The binder covered a largely helical surface of a RimJ/RimL family protein N-acetyltransferase from Fusobacteriaceae, where exposed aromatic rings lay among charged side chains and an adjoining loop. A 73-residue minibinder, it met this surface mainly through its third and fourth helices.

Target sequence: MGNIKKGDQLVIILRKTTITDIPRIYENLHLHYVEKYCKNEKEKQWDLHNKWYRFLINSPTYKLYTVEDMRKEFIGTVMFELQEEIGVISIFLVPKARHRGYSPILINASIEELKFENPEISLVLAYILEENENSQGAFKKAGFIPDGTEEYKGVEHLLFMKIIEKGHD

Starting binder: PSLEELAERIKAGSAEAIVMFLEKVRDNYDLKYAPIIADVMEALIIQASKAGGEEGERLLKALDELFEIHEKN

Predicted structure:
Amino acid sequence: MGNIKKGDQLVIILRKTTITDIPRIYENLHLHYVEKYCKNEKEKQWDLHNKWYRFLINSPTYKLYTVEDMRKEFIGTVMFELQEEIGVISIFLVPKARHRGYSPILINASIEELKFENPEISLVLAYILEENENSQGAFKKAGFIPDGTEEYKGVEHLLFMKIIEKGHD
Amino acid sequence: PSLEELAERIKAGSAEAIVMFLEKVRDNYDLKYAPIIADVMEALIIQASKAGGEEGERLLKALDELFEIHEKN
């Protein structure tokens, strides 16, 4: 469990996602293709969402973290897709938690949590849409460097990267 | 065929490739297959969201089996 501070004040909590989080994720963040193709089949939408997140939670390829405020209210998720020494980060915050300076701190705090359990990780990538200037700024503030464009999941993205130094100790 | 080849055929919609993929990973699971299994899981989720009837049921059953293989290992 990670505690994230802004200044000296604890403001949000980062912890591993568990099966009990899946309904709250579903209420706030829908799988695009499931929503697109199953919009009139709510039981099927839930079933596919639940299967996907249960797989993610139990997969060595993914690390999924839940972000909560001090009242334990859901405010977002951070996901890493892992392959060898590389992690691809995705971050979601509910609208009310955006533009409050949390993203750069959260990005780096989540990388520290990832590194603790996966010390082999030496590079973190973020794929950011060109029109998403807020995410670009947040990742730059978190120390990521832009490295051109790349197609990711069928759509062109800006690639941002951060080299992670393995500990000497 | 390799798991990588089967995964690409699954993404292209091959039902035969799903059967072959499941047979290969069921009895010969290796942790290094986790990324390929993740790709296949996502592809099956997408296909299952589009499909109904027998095809949809077959895809959901394949998802369940792949999830069980994952949970077991």

All structures were generated by a model, and all effects on binding were predicted from those interfaces rather than measured. Each round made one or more swaps in the current lead, the best design up to that point, and only improvements were carried forward.

## Round 1: E42W

Binder Glu42, in helix 3, rested against target Trp52 and formed a salt bridge with target Lys153. Engineered into the starting design, E42W roughly preserved predicted binding and was not kept. The tryptophan touched target Leu31 and Trp52, while binder Ile45 lost target Leu48. Added packing may have offset the missing salt bridge.

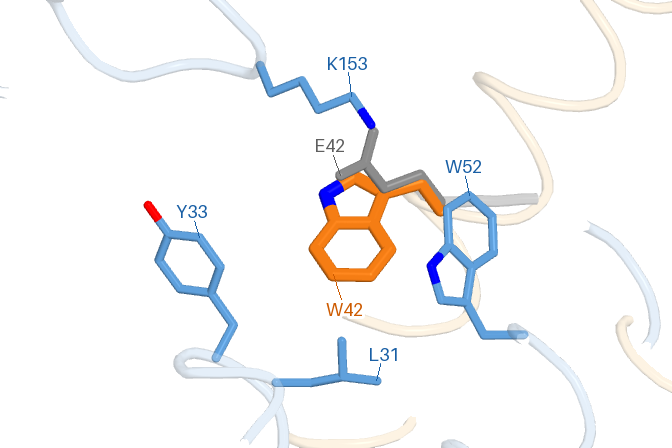
E42W, with the old side chain gray, the new one orange, and target Leu31, Tyr33, Trp52 and Lys153 blue. These views use one predicted model apiece and draw its polar contacts as dashes; the text follows the consensus of the predictions, so the two can differ.

## Round 2: K50F

Binder Lys50, at the end of helix 3, lay against target Tyr37. The thing to know about K50F is that it greatly weakened the predicted interaction. Phenylalanine found no lasting partner, suggesting that lysine's flexible, positively charged chain suited the tyrosine better than another ring did.

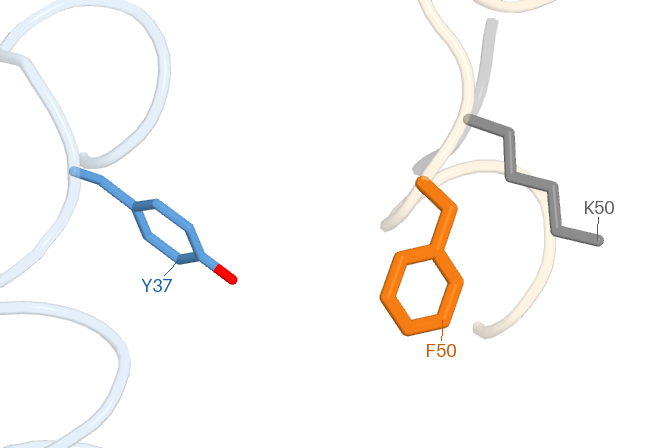
K50F beside target Tyr37.

## Round 3: A34H

Binder Ala34, early in helix 3, touched target Pro60. From what the model said, A34H likely had little effect on binding, so alanine stayed. Histidine reached target Phe55, Ser59 and Pro60 and hydrogen-bonded to Ser59 and Thr61. Those bonds may only have repaid the cost of displacing water.

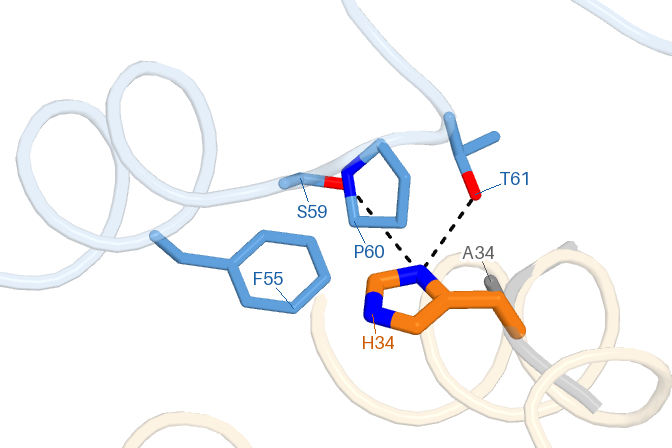
A34H with target Phe55, Ser59, Pro60 and Thr61.

## Round 4: E42M

This swap replaced binder Glu42, the partner of target Trp52 and Lys153. Should E42M be made, the model predicted, recognition of the target would deteriorate. Methionine kept Trp52 but lost the salt bridge, probably without tryptophan's compensating reach. Binder Ile45 again lost target Leu48, and a new contact between binder Pro35 and target Thr61 did not make up the difference.

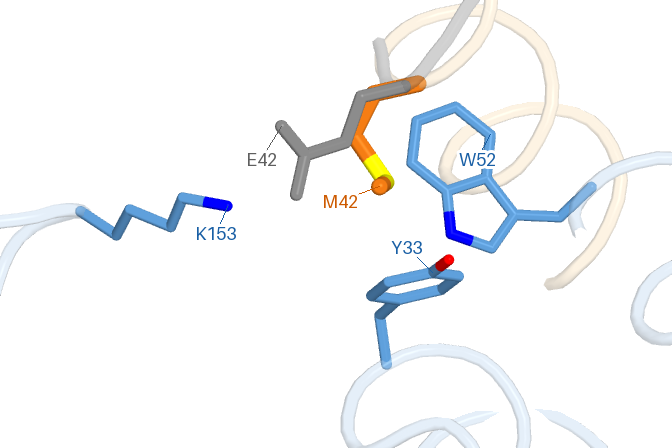
E42M with target Tyr33, Trp52 and Lys153.

## Round 5: E42K/S49E

In helix 3, binder Glu42 paired with target Lys153, and binder Ser49 touched target Val34. Built into the current lead, E42K/S49E sharply loosened predicted binding. Lys42 bridged to target Glu81 instead, and Glu49 made a backbone hydrogen bond to target Lys44. Binder Ile46 and Lys50 lost target Tyr33 and Tyr37, hinting at a shifted helix, though neither swap could be blamed alone.

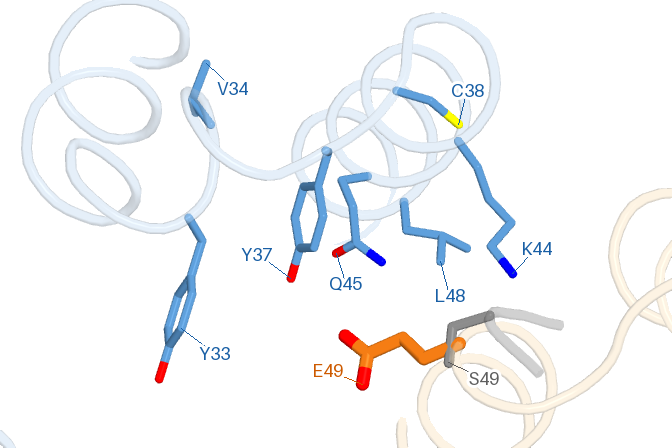
S49E with target Tyr33, Val34, Tyr37 and Lys44 among its neighbours.

## Round 6: K50E

Here the charge was reversed at binder Lys50, which leaned on target Tyr37. The point about K50E is that it weakened the modelled interaction. Glutamate, like phenylalanine, held no steady contact, consistent with the loss of a favorable pairing between cation and ring. The contacts did not explain why phenylalanine cost more.

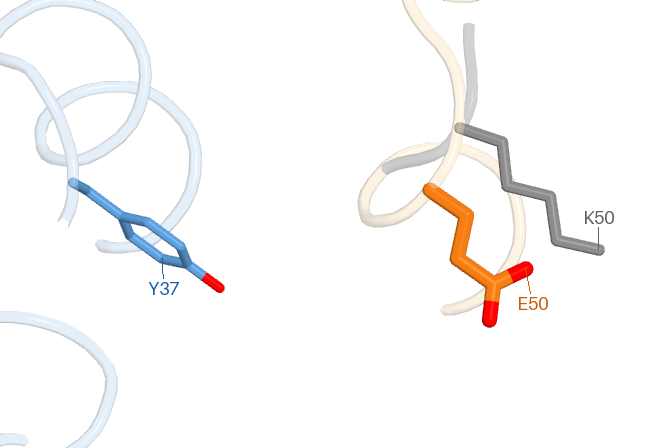
K50E beside target Tyr37.

## Round 7: P35R/H70Q

Binder Pro35, in helix 3, only grazed target Thr61. Binder His70, in helix 4, touched target Phe55, Asn58 and Ser59 and hydrogen-bonded to the Asn58 backbone. According to the model, P35R/H70Q likely enhanced binding, and this variant became the current lead.

Arg35 formed a salt bridge with target Glu81, while Gln70 kept Phe55 and Ser59 but gave up Asn58. A positive charge plausibly suited this spot, where binder Asp39 sat near the similarly charged Glu81, but the paired swaps could not be credited separately.

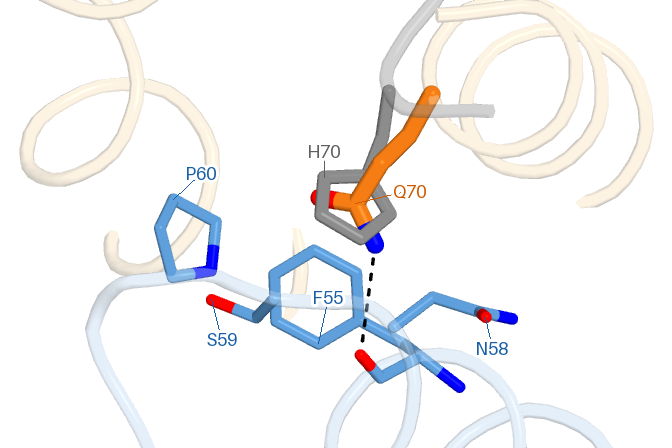
H70Q with target Phe55, Asn58, Ser59 and Pro60.

## Round 8: K50E

In the new lead, binder Lys50 still lay on target Tyr37. Were K50E made here, recognition was expected to deteriorate. Glutamate again found no stable partner, and binder Ile46 lost target Tyr33. These losses apparently outweighed new hydrogen bonds from binder Ser49 to target Gln45 and packing of binder Ala48 against target Leu48.

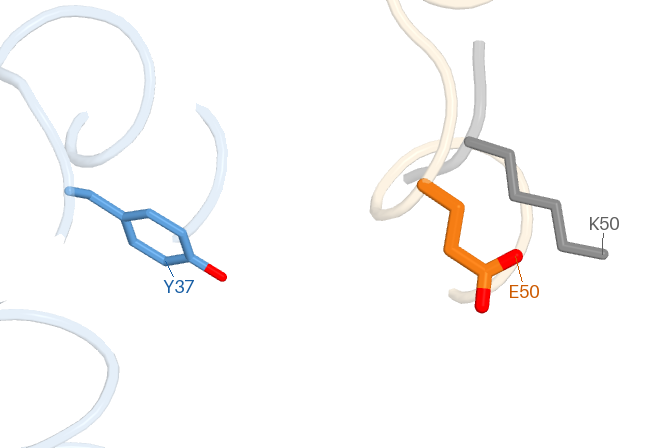
K50E shown with target Tyr37.

## Round 9: L60V

Binder Leu60, in helix 4, brushed target Asp47, Leu48 and Lys51. Introduced into the current lead, L60V tightened predicted binding and was carried forward. The smaller valine merely skimmed Lys51, so the contacts did not explain the gain.

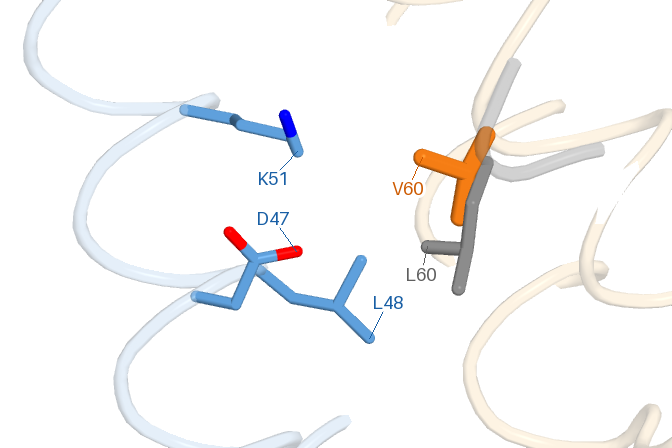
L60V with target Asp47, Leu48 and Lys51.

## Round 10: F67L/Q70H

In helix 4, binder Phe67 covered target Arg54, Phe55 and Asn58, and binder Gln70 touched target Phe55 and Ser59. The thing to note about F67L/Q70H is that it left the predicted interaction about the same, so the lead stood.

Leu67 met target Lys51, Arg54 and Phe55, His70 hydrogen-bonded to the target backbone, and binder Glu71 gained a salt bridge with Arg54. Losses may have cancelled these gains, as binder Leu31, Arg35 and Ala38 parted from target Pro60, Gln83 and Tyr62, respectively.

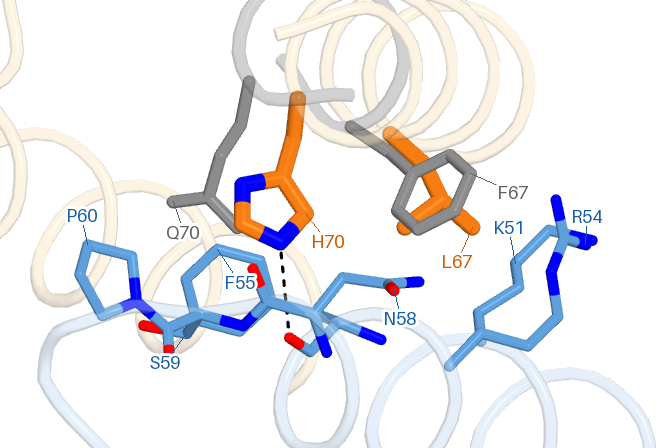
F67L/Q70H with target Lys51, Arg54, Phe55, Asn58, Ser59 and Pro60.

## Round 11: R35T/S49F

Binder Arg35 bridged to target Glu81 and touched Gln83, while binder Ser49 sat lightly among target residues including Val34, Cys38 and Lys44. From what the model said, R35T/S49F likely diminished binding severely. The binder could not be placed reliably. Threonine could not supply a salt bridge and phenylalanine may have been too bulky, but their effects were not separated.

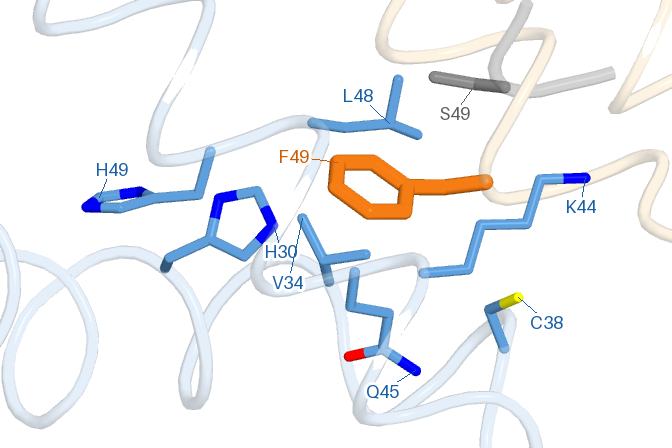
S49F with nearby target residues including Val34, Cys38, Lys44 and Leu48.

## Round 12: I37Y/Q70T

Binder Ile37, in helix 3, and binder Gln70 both rested on target Phe55, with Gln70 also reaching Ser59. With I37Y/Q70T, recognition was predicted to continue essentially unaltered, and neither swap was kept. Tyr37 scarcely met Phe55, whereas Thr70 retained it but lost Ser59. New packing of binder Leu63 against target Lys51 may have compensated.

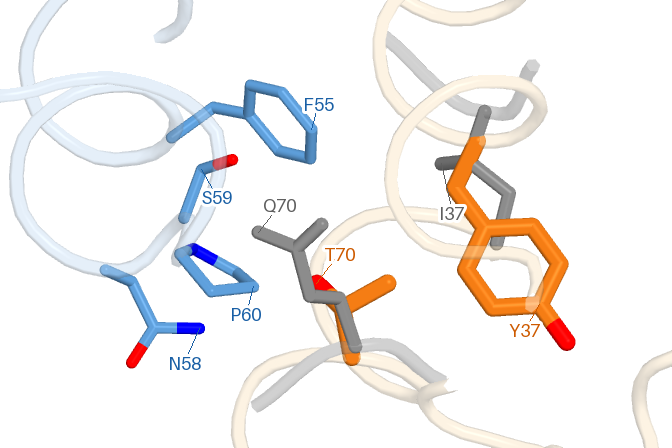
I37Y/Q70T with target Phe55, Asn58, Ser59 and Pro60.

## Round 13: A51I/F67T

Binder Ala51, in the loop after helix 3, made a backbone hydrogen bond to target Lys44, and binder Phe67 lay across target Arg54, Phe55 and Asn58. Engineered into the current lead, A51I/F67T roughly preserved computed binding and was not adopted. Ile51 kept the bond, which needed no particular side chain. Thr67 only brushed Phe55, a loss perhaps balanced by binder Val60 and Glu71 engaging target Lys51 and Asn58.

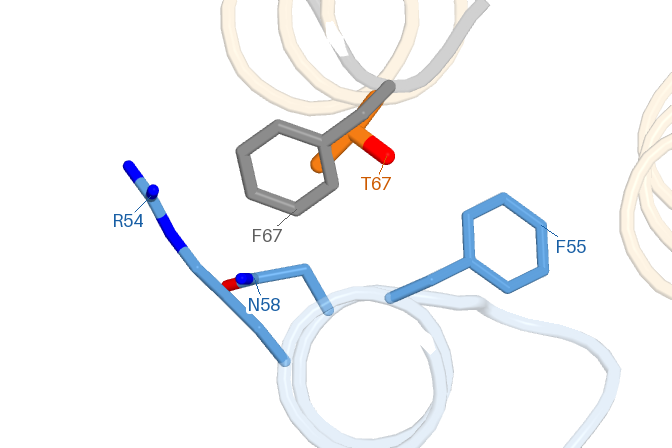
F67T with target Arg54, Phe55 and Asn58.

## Round 14: A38L/A48I

In helix 3, binder Ala38 nestled against target Phe55 and Tyr62, while binder Ala48 touched target Leu48 and made a backbone hydrogen bond to Lys44. The thing to know about A38L/A48I is that it drastically weakened the predicted interaction. No trustworthy arrangement of the complex emerged. At least one of these positions probably lacked room for a larger side chain.

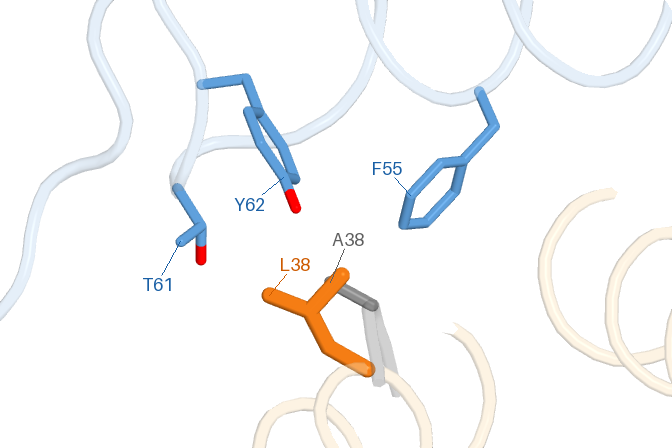
A38L with target Phe55, Thr61 and Tyr62.

## Round 15: M41I/E42Q

Midway along helix 3, binder Met41 touched target Phe55, and binder Glu42 engaged target Trp52 and Lys153. By the model's account, M41I/E42Q likely diminished binding greatly. Ile41 contacted Trp52 and Phe55, and neutral Gln42 kept Trp52 without the salt bridge. Binder Ile37 lost target Phe55, and binder Phe67 lost target Arg54 and Asn58. Both the missing charge and the disturbed packing may have contributed.

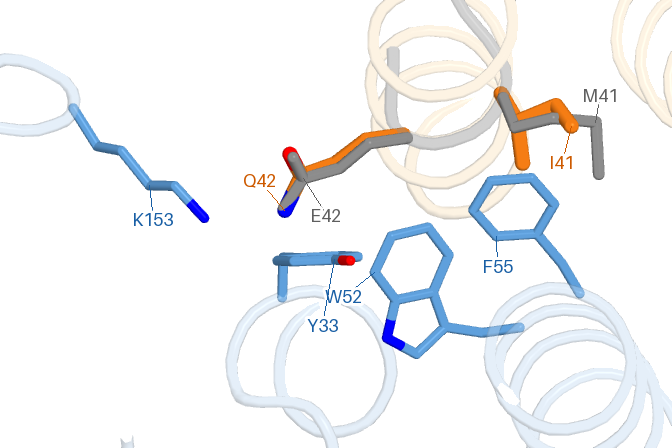
M41I/E42Q with target Tyr33, Trp52, Phe55 and Lys153.

## The overall lead

The best design of the series carried P35R/L60V/H70Q and was predicted to bind far better than the start, with a confidently modelled interface.

Final binder: PSLEELAERIKAGSAEAIVMFLEKVRDNYDLKYARIIADVMEALIIQASKAGGEEGERLVKALDELFEIQEKN

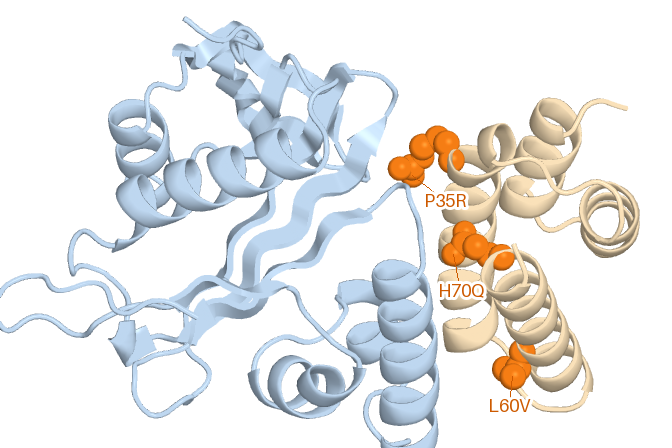
The whole final complex, with the target pale blue, the binder pale orange and the side chains changed by P35R/L60V/H70Q as orange spheres.

## What this target wanted

The predictions favored a nonpolar face on helix 3, with binder Ile37, Ala38, Met41, Ile45 and Ile46 covering target Phe55, Tyr62, Trp52 and Tyr33. Around that face they favored specific charges: binder Arg35 by target Glu81, binder Glu42 by target Lys153, and binder Lys50 on target Tyr37. On helix 4, valine was preferred to leucine at position 60, and binder Asp64, never varied, paired with target Lys51.

Binder positions 34, 37, 51, 67 and 70 tolerated the alternatives tried, mostly in pairs, and extra hydrogen bonds did not guarantee better predicted binding. The predictions argued against replacing binder Lys50, removing the negative charge at position 42 without compensating packing, and enlarging Ala38 and Ala48 together. Less certainly, since it was only changed alongside other swaps, they also favored keeping binder position 49 small.